The target is the HTH-type transcriptional regulator BetI from Actinomycetes.

Target sequence: MSTSNRYDGPVPEQRYHHGDLRRTLLEAARSSIEVDGVDALSLRQLARDAGVSHAAPGRHFRDKQALLDALAEDGFHRLTAALDEVTRGEVATSEEVRRRFDELAGGYVAFALAQPTLLTLMFGLKHAPDARAELIAAGHASMEVTMRVVDAAQRIGAIGPGDPQRIALTAFATFHGVATLASGGLLDGVPASDLVETASEIFWHGLQPTSP

Starting nanobody, numbered sequentially along the chain: QVQLVESGGGLVQAGGSLRLSCAASGLTSLIILMAWFRRAPGKEREFVAAIERFFGDTYYADSVKGRFTISRDHAKNTVSLQMNSLRPEDTAVYYCAALLEGTIDELKALEVYDYWGQGTRVTVSA

Predicted structure:
Amino acid sequence: MSTSNRYDGPVPEQRYHHGDLRRTLLEAARSSIEVDGVDALSLRQLARDAGVSHAAPGRHFRDKQALLDALAEDGFHRLTAALDEVTRGEVATSEEVRRRFDELAGGYVAFALAQPTLLTLMFGLKHAPDARAELIAAGHASMEVTMRVVDAAQRIGAIGPGDPQRIALTAFATFHGVATLASGGLLDGVPASDLVETASEIFWHGLQPTSP
Amino acid sequence: QVQLVESGGGLVQAGGSLRLSCAASGLTSLIILMAWFRRAPGKEREFVAAIERFFGDTYYADSVKGRFTISRDHAKNTVSLQMNSLRPEDTAVYYCAALLEGTIDELKALEVYDYWGQGTRVTVSA
């Protein structure tokens, strides 16, 4: 049951001529898992809440797992879009690279704090033994944004040499850890934003070129 | 860390329209949701509208639903409030607010917002 503090939660209306019901179901599912958890998610209930027949969802999602897979894939697309948004344009200076790095870290942590259940679902399904190729690719696209920033930083000498994939994965591990601890209430009152700032500072100094 | 600057306030006749803007600067990458609140003369601040960053979900107070529209311009880090069919009771100072670490479930509570603008005054004459 929604609290009285929510007014017209997601208002998914005629966003697309094609896939209106599909998009509506995805938006409702995203809200449902954050409020009631993944186990409570029901295609029939979502259809009822959307005001459509019980048969209508079957045209878009064969079963609950298909809905969850699509939800996870959409989650990665939205994460990638947010990260792309803060990294547009060329960089020319170490200061701008540092800002890009900070913005990637902050954007990831903000996404994870805004959608903790969705985030758990995204990574759980992506790493399942039978994960769909489209979901795996969507997850890789998110990492590629970070790798491009690392590549650019190395090309202008703002950070030292090293394997861009390993550097990007280490950054992910760091900020995923921050987000996970924050979502679990494990920061002992330290604001997540303060920890993001501290972690970014430490990580950046570790990436600096060695003195000649 | 985050600075919020409102603009677009002014004097308008009842039934008219006005568009407010809020520009965010600083460490904006941590923002989860942006909101508008208002404070009418002699009253407390009250929630008006909010927009969530990643999926674009919007939320409205019952008193403005159908008349006000909140939107976000990602390229400019700007949130706008289009106010139509204005009424004298919409007269207030309008404040922009940013949420970084709270839950969206409590978006109407003033204390969950981490940063606030200085406000822009809207006067609706009869």

All structures and outcomes here are computed rather than measured, so each statement about binding is a prediction drawn from a modeled interface.

With F55D, the binder is expected to bind far less tightly than the starting design. F55, in CDR2, rests against target residues R30, R78, F111, Q115 and L118. With aspartate there, no reliable pose emerges. The nearby arginines might seem to invite an acid, but the site probably depends on a large nonpolar group covering the target's F111 and L118. The starting design remains the running best.

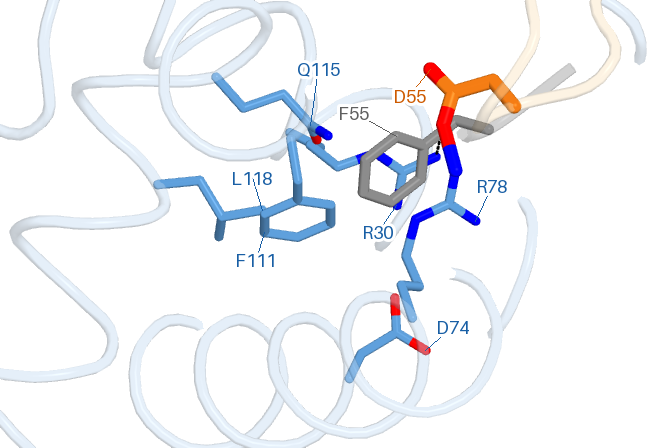
F55D beside target R30, R78, F111, Q115 and L118, with the old side chain gray, the new one orange and target residues blue. Dashes in these pictures mark polar contacts in a single prediction; the description keeps to bonds found in a majority of the models.

Should G56E be made, recognition of the target is predicted to improve. The CDR2 glycine has no lasting contact, whereas E56 hydrogen bonds through its backbone to target R15. Its neighbors join in: binder F55 gains a backbone hydrogen bond to that arginine, and binder D57 forms a salt bridge with it and meets target P12. Replacing a flexible glycine may settle the loop against the target's N-terminal stretch. G56E is carried forward.

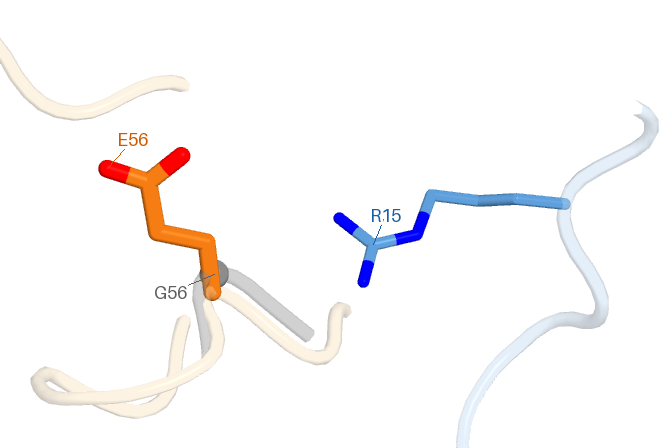
G56E, shown with target R15.

Here's my read on I31L/I32M: probably a large loss in predicted affinity. Both CDR1 positions keep their partners, with 31 grazing target A110 and 32 lying against target A110, L113 and A114. Elsewhere, binder F55 and D57 lose their bonds to target R15, and binder I104 leaves target A114. The branched isoleucines may support the loop's shape, but the local contacts don't explain the result.

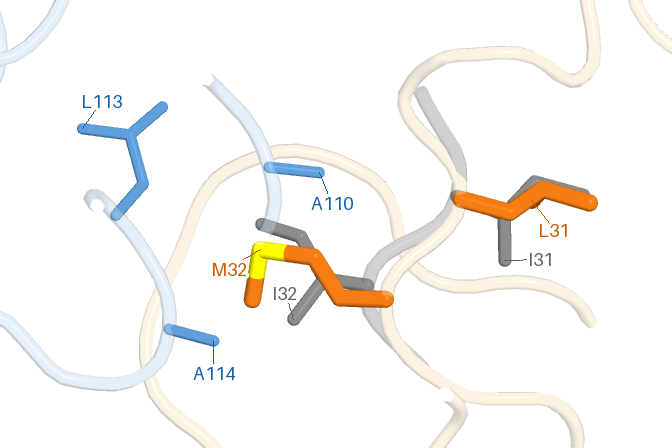
I31L/I32M near target A110, L113 and A114.

As a result of E101V, modeled affinity toward the target drops. E101, in CDR3, sits against target P191, A192 and S193, hydrogen bonding to the backbone of the latter two and to the serine's side chain. Valine still reaches target A192 and S193 and adds V109, A110 and L113, but its side chain cannot hydrogen bond. The extra nonpolar contact apparently fails to replace a carboxylate at the start of a helix, where exposed backbone amides welcome an acid.

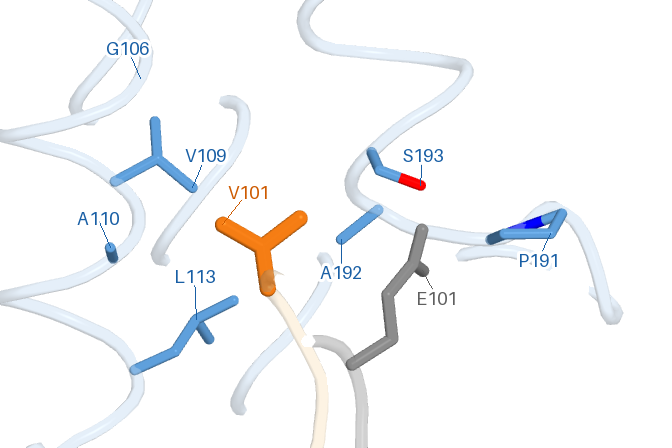
E101V among target V109, A110, L113, P191, A192 and S193.

Following I32Y/D105I/L107F, the modeled complex shows severely impaired binding. In CDR1, Y32 keeps target A114 but gives up A110 and L113. In CDR3, I105 trades aspartate's contact with target Y7 for a faint touch on N5, and F107 loses leucine's hold on target P10. Binder S29, F54 and F55 also shed contacts. The bulkier residues may unseat the binder, though no single substitution can be blamed.

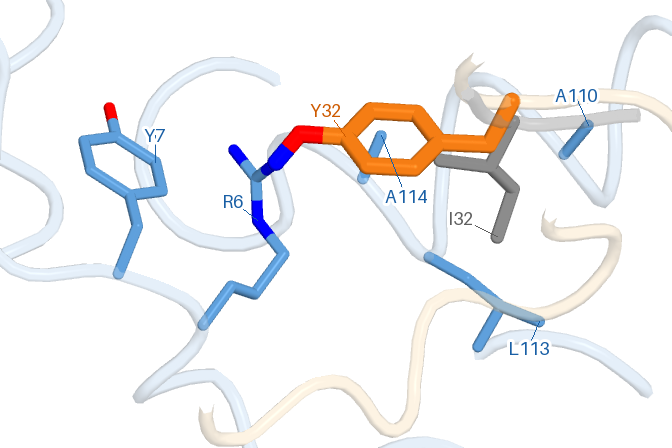
I32Y with target R6, Y7, A110, L113 and A114.

For the E101D/D105L variant, we'd expect binding to be stronger than the running best's. D101 preserves the hydrogen bonds to target A192 and S193 with a shorter side chain. L105 lies against target Y7, as the aspartate did, and binder K108 gains contact with target P10. A less flexible acid could help, as could a nonpolar partner for the tyrosine ring, but their shares can't be separated. Both substitutions join G56E in the running best.

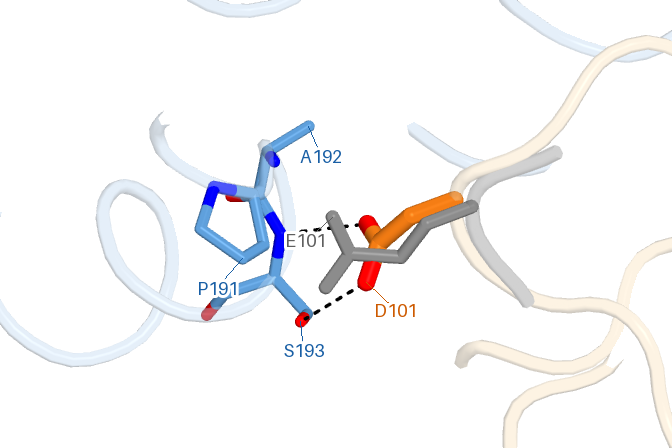
E101D next to target P191, A192 and S193.

With S29I/L105Y, the binder is expected to bind much less tightly. In CDR1, I29 retains serine's contact with target E103 and adds V86 and G107. Y105 stays on target Y7 and reaches target E34, forming a hydrogen bond. Meanwhile, binder I104 and K108 let go of target A114 and P10, respectively. The local gains may come at the cost of how CDR3 sits, so added contacts alone are a poor guide.

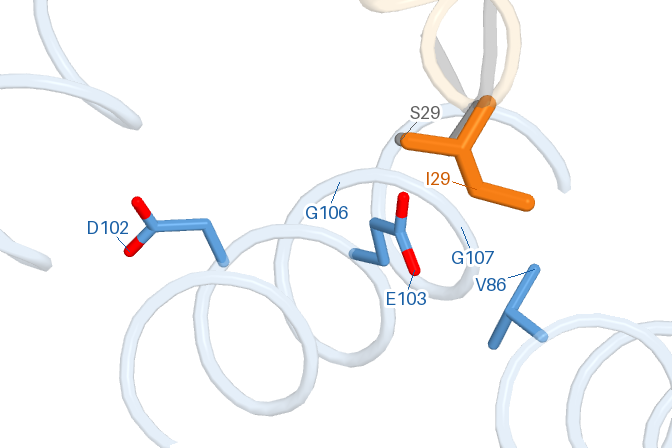
S29I alongside target V86, E103 and G107.

Should E56D be made, predicted recognition of the target continues essentially unaltered. The backbone hydrogen bond from E56 to target R15 gives way to a glancing contact from D56. That particular bond therefore looks dispensable, and what matters may be the shared negative charge or simply the absence of glycine. The running best keeps E56.

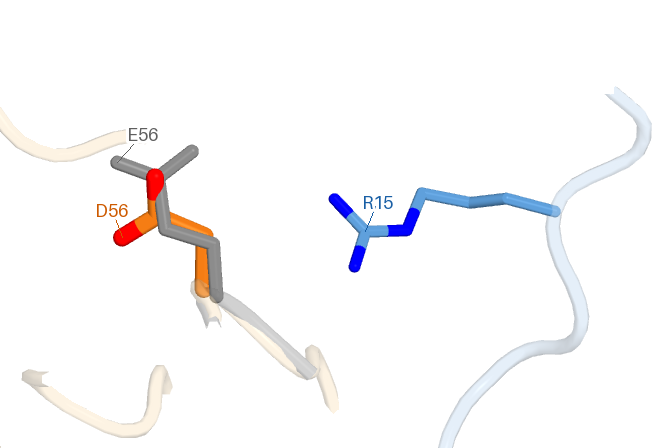
E56D, shown with target R15.

My read on L30R is a probable loss in predicted affinity. This CDR1 leucine nestles against target G106, S193 and V196. Arginine stays on target G106 and hydrogen bonds to the backbone of S193, but leaves V196, and binder D101 loses its bond to the backbone of target A192. A compact hydrophobic side chain seems to suit this patch better than a long, charged one.

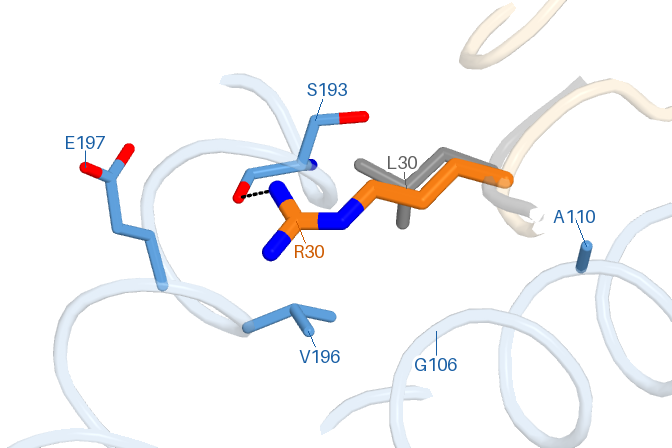
L30R near target G106, S193, V196 and E197.

As a result of L30F/F54L, computed affinity toward the target falls sharply. F30 meets the same target residues as leucine: G106, S193 and V196. In CDR2, L54 holds target A82 and F111 but loses A110, A114 and the backbone hydrogen bond to R78. Binder K108 also leaves target P10. An underfilled site at binder position 54 is a plausible cause, though crowding at 30 could contribute.

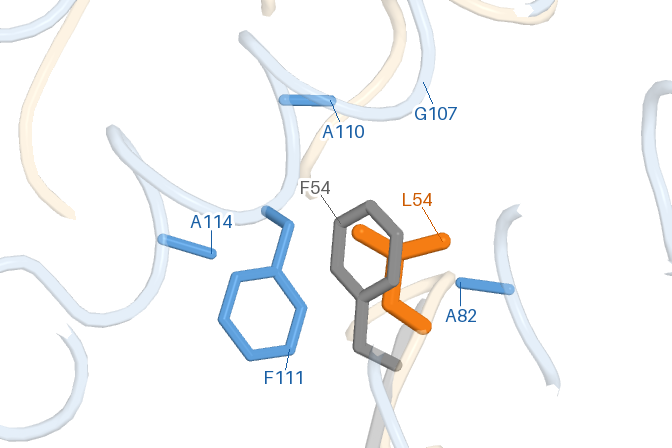
F54L among target A82, A110, F111 and A114.

Following S29Y/I31V, the modeled complex shows roughly unchanged binding. Y29 spreads across target D102, E103 and G106, where serine rests only on E103, and V31 skims target A110 just as isoleucine does. There seems to be room for a ring at binder position 29, at least alongside V31, but the pair brings no net benefit and is not kept.

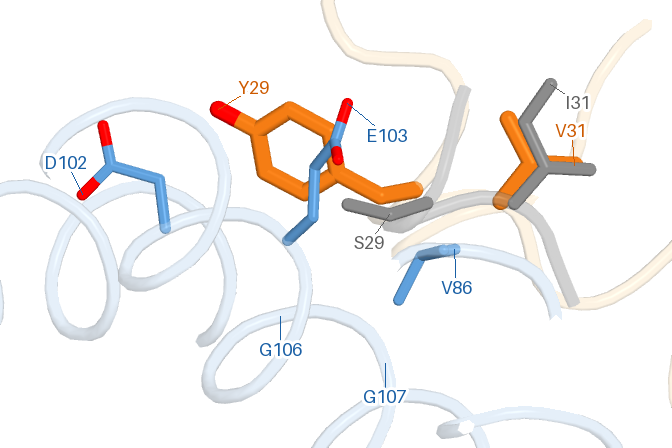
S29Y/I31V beside target D102, E103 and G106.

For the Y59L variant, we'd expect binding to be weaker than the running best's. Y59, in CDR2, lies along target P10, V11 and P12, while leucine meets only target G9. Binder L33 and D57 pick up contacts on that stretch, but backbone hydrogen bonds from binder E56 to target R15 and from binder T58 to target E13 disappear. The flat ring probably helps hold this proline-containing segment in place.

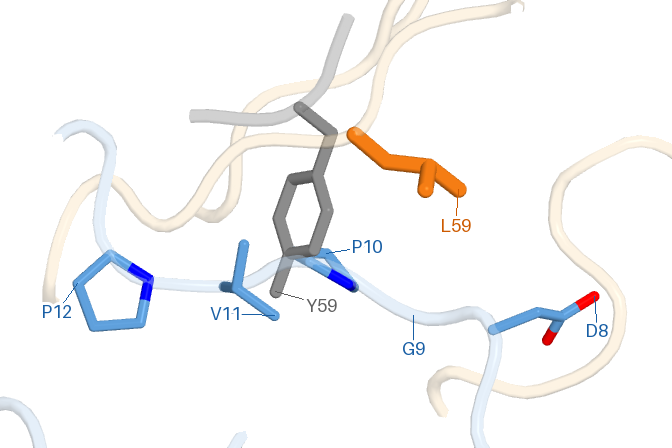
Y59L along target G9, P10, V11 and P12.

With L33V/L100V/D114N, the binder is expected to bind more tightly. Position 33 in CDR1 and position 114 in CDR3 make no persistent target contact before or after, and position 100 in CDR3 merely shifts a light touch from target L113 to S193. Elsewhere, binder L27 settles onto target D102 and E103, and binder S29 bonds to the backbone of target E103, while binder I32, F55 and D57 give up some contact. The benefit looks indirect, perhaps through loop positioning, and can't be assigned to one substitution. All three are carried forward.

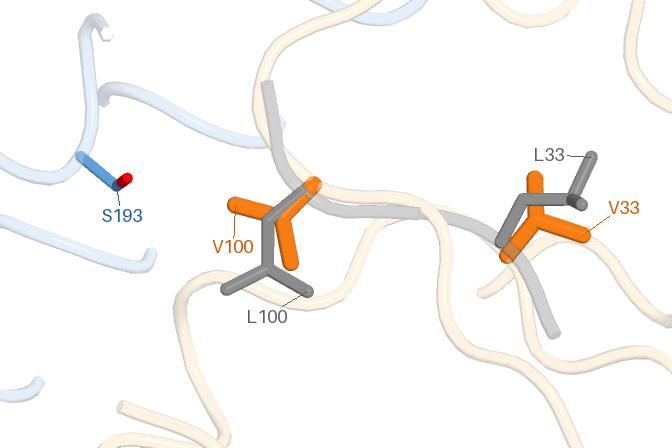
L33V/L100V, shown with target S193.

Should L27N/E52N/F55N be made, recognition of the target is predicted to deteriorate badly. In CDR1, N27 loses leucine's contact with target D102 and E103. In CDR2, N52 exchanges a marginal contact with target Q115 for a hydrogen bond to the backbone of target A114. N55 hydrogen bonds with target R15, R30 and Q115 but abandons G75, R78, F111 and L118, and the binder shifts. Although the substitutions are confounded, the result agrees with F55D in suggesting that polar groups cannot replace this ring.

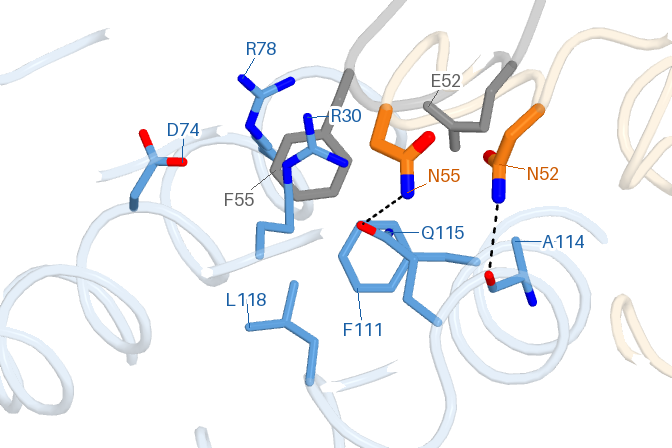
E52N/F55N among target R30, R78, F111, A114, Q115 and L118.

Here's my read on S29H/V100Q/I104T: probably a loss in modeled affinity. H29 touches target E103 and G106 but lacks serine's hydrogen bonds to the backbone of target E103 and G107. Q100 gains a hydrogen bond to target S193. In CDR3, I104 leans on target A114 and Q115, bonding backbone to backbone with the alanine, whereas T104 only brushes target P10 and A114. The binder shifts, and the new bond apparently cannot offset the looser hold of both loops.

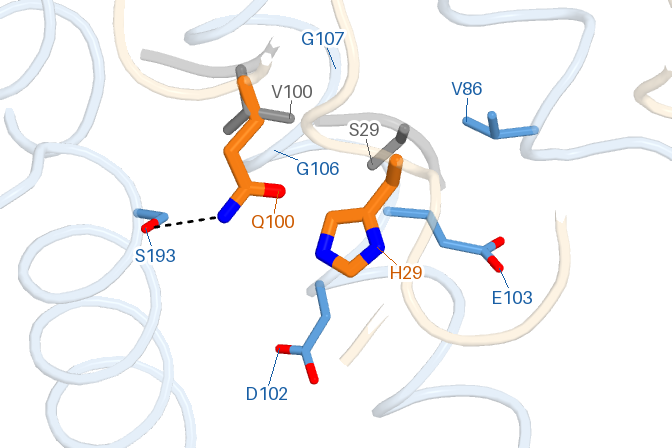
S29H/V100Q with target E103, G106, G107 and S193.

As a result of T103I/I104W, a great deal of predicted affinity is lost. In CDR3, T103 rests on target P116, while I103 finds no stable partner. W104 still touches target A114 and bonds to its backbone, but swaps target Q115 for Y7. Binder L105 comes away from target E34 and V35. The added bulk may displace this part of the loop, and gains such as a hydrogen bond from binder Q1 to target E197 don't compensate.

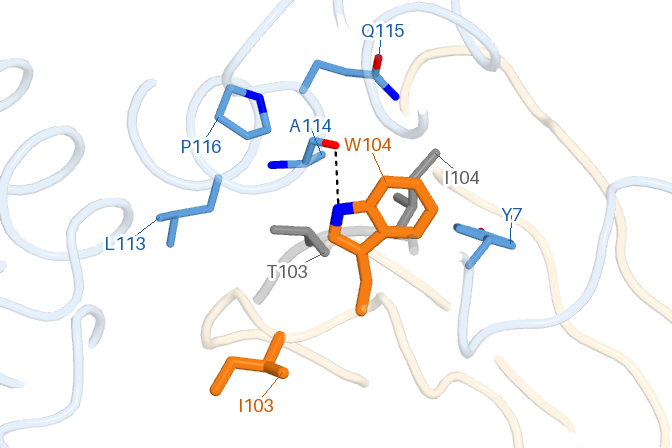
T103I/I104W near target Y7, A114, Q115 and P116.

Following F54L, the modeled complex shows impaired binding. Leucine keeps the backbone hydrogen bond to target R78 and the contact with target F111, but no longer reaches target A82, A110 or A114. Here the substitution stands alone, so the loss can be traced to it. Hydrophobicity seems insufficient, as it probably takes the breadth of a ring to span these small alanines.

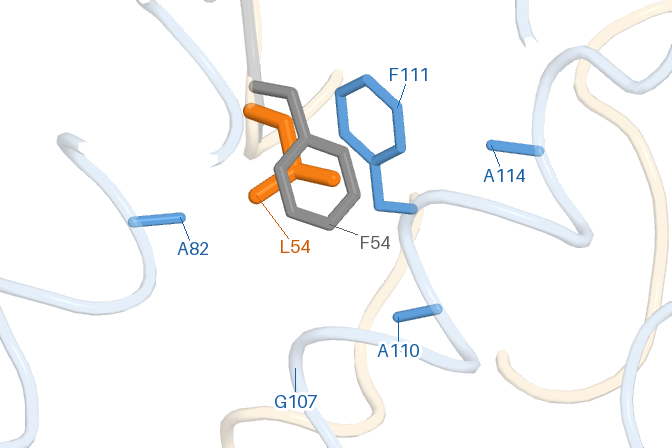
F54L beside target A82, G107, A110, F111 and A114.

For the V100L/L105D variant, we'd expect weaker binding than the running best's. Both substitutions restore starting residues. L100 grazes target L113 instead of S193, and D105 meets target Y7 in place of leucine's partners, target E34 and V35. Binder L27 and S29 lose contacts, while binder I32 and F55 regain some. An acid plausibly sits poorly beside a glutamate and a valine, although position 100 may share responsibility.

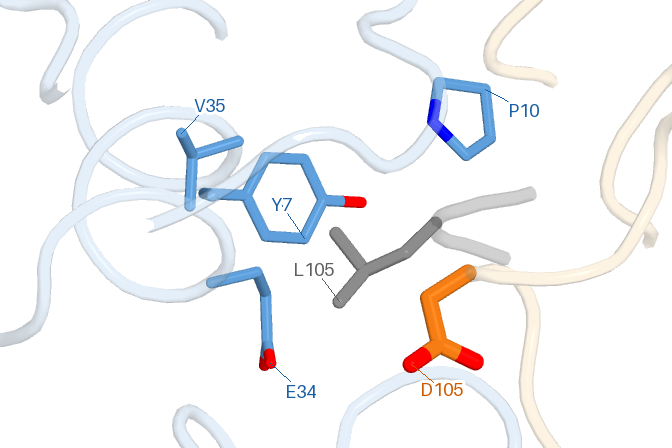
L105D with target Y7, P10, E34 and V35.

The best design overall carries L33V/G56E/L100V/E101D/D105L/D114N. It is predicted to bind far better than the starting design, and its interface is modeled with confidence.

Final sequence: QVQLVESGGGLVQAGGSLRLSCAASGLTSLIIVMAWFRRAPGKEREFVAAIERFFEDTYYADSVKGRFTISRDHAKNTVSLQMNSLRPEDTAVYYCAALVDGTILELKALEVYNYWGQGTRVTVSA

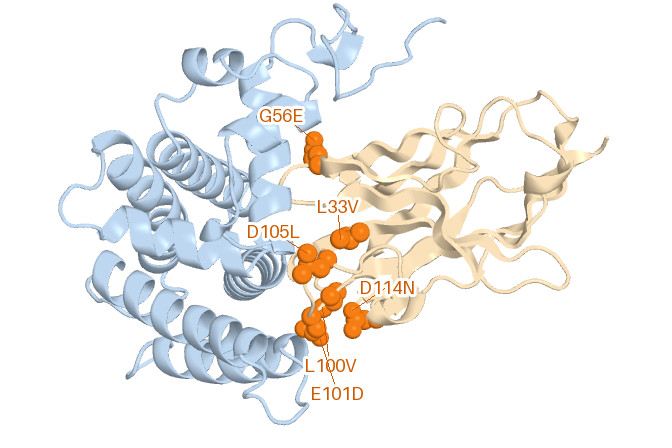
The whole final complex, with the target pale blue, the binder pale orange and side chains that differ from the start as orange spheres.

For this target, the predictions favor an aromatic center with hydrophobic support and polar anchors around it. Binder F54 spans target A82, A110, F111 and A114, while binder F55 covers target F111 and L118 beside R30 and R78. Aliphatic side chains surround them, with binder L30 on target G106 and V196, binder I32 on target A110 and A114, and binder I104 on target A114 and Q115. Binder L27 and L105 extend that surface, though the evidence for positions 27, 32, 104 and 105 comes only from combined substitutions.

Among the anchors, the predictions favor an acid at binder position 101 for the helix that starts at target A192 and S193, either acid at 56, and tyrosine at 59. The best design also retains binder S29 against the target backbone, a salt bridge from binder D57 to target R30, and bonds from binder R53, R72 and H74 to target E85. Of these last binder residues, only S29 is varied.

The predictions argue against shrinking the rings at binder positions 54 and 59, making 55 polar, putting arginine at 30 or making 101 nonpolar. Variants that include aromatic bulk at 30, 32, 104 or 105 also fare poorly, and new contacts seem worth having only when the existing ones at the center stay in place.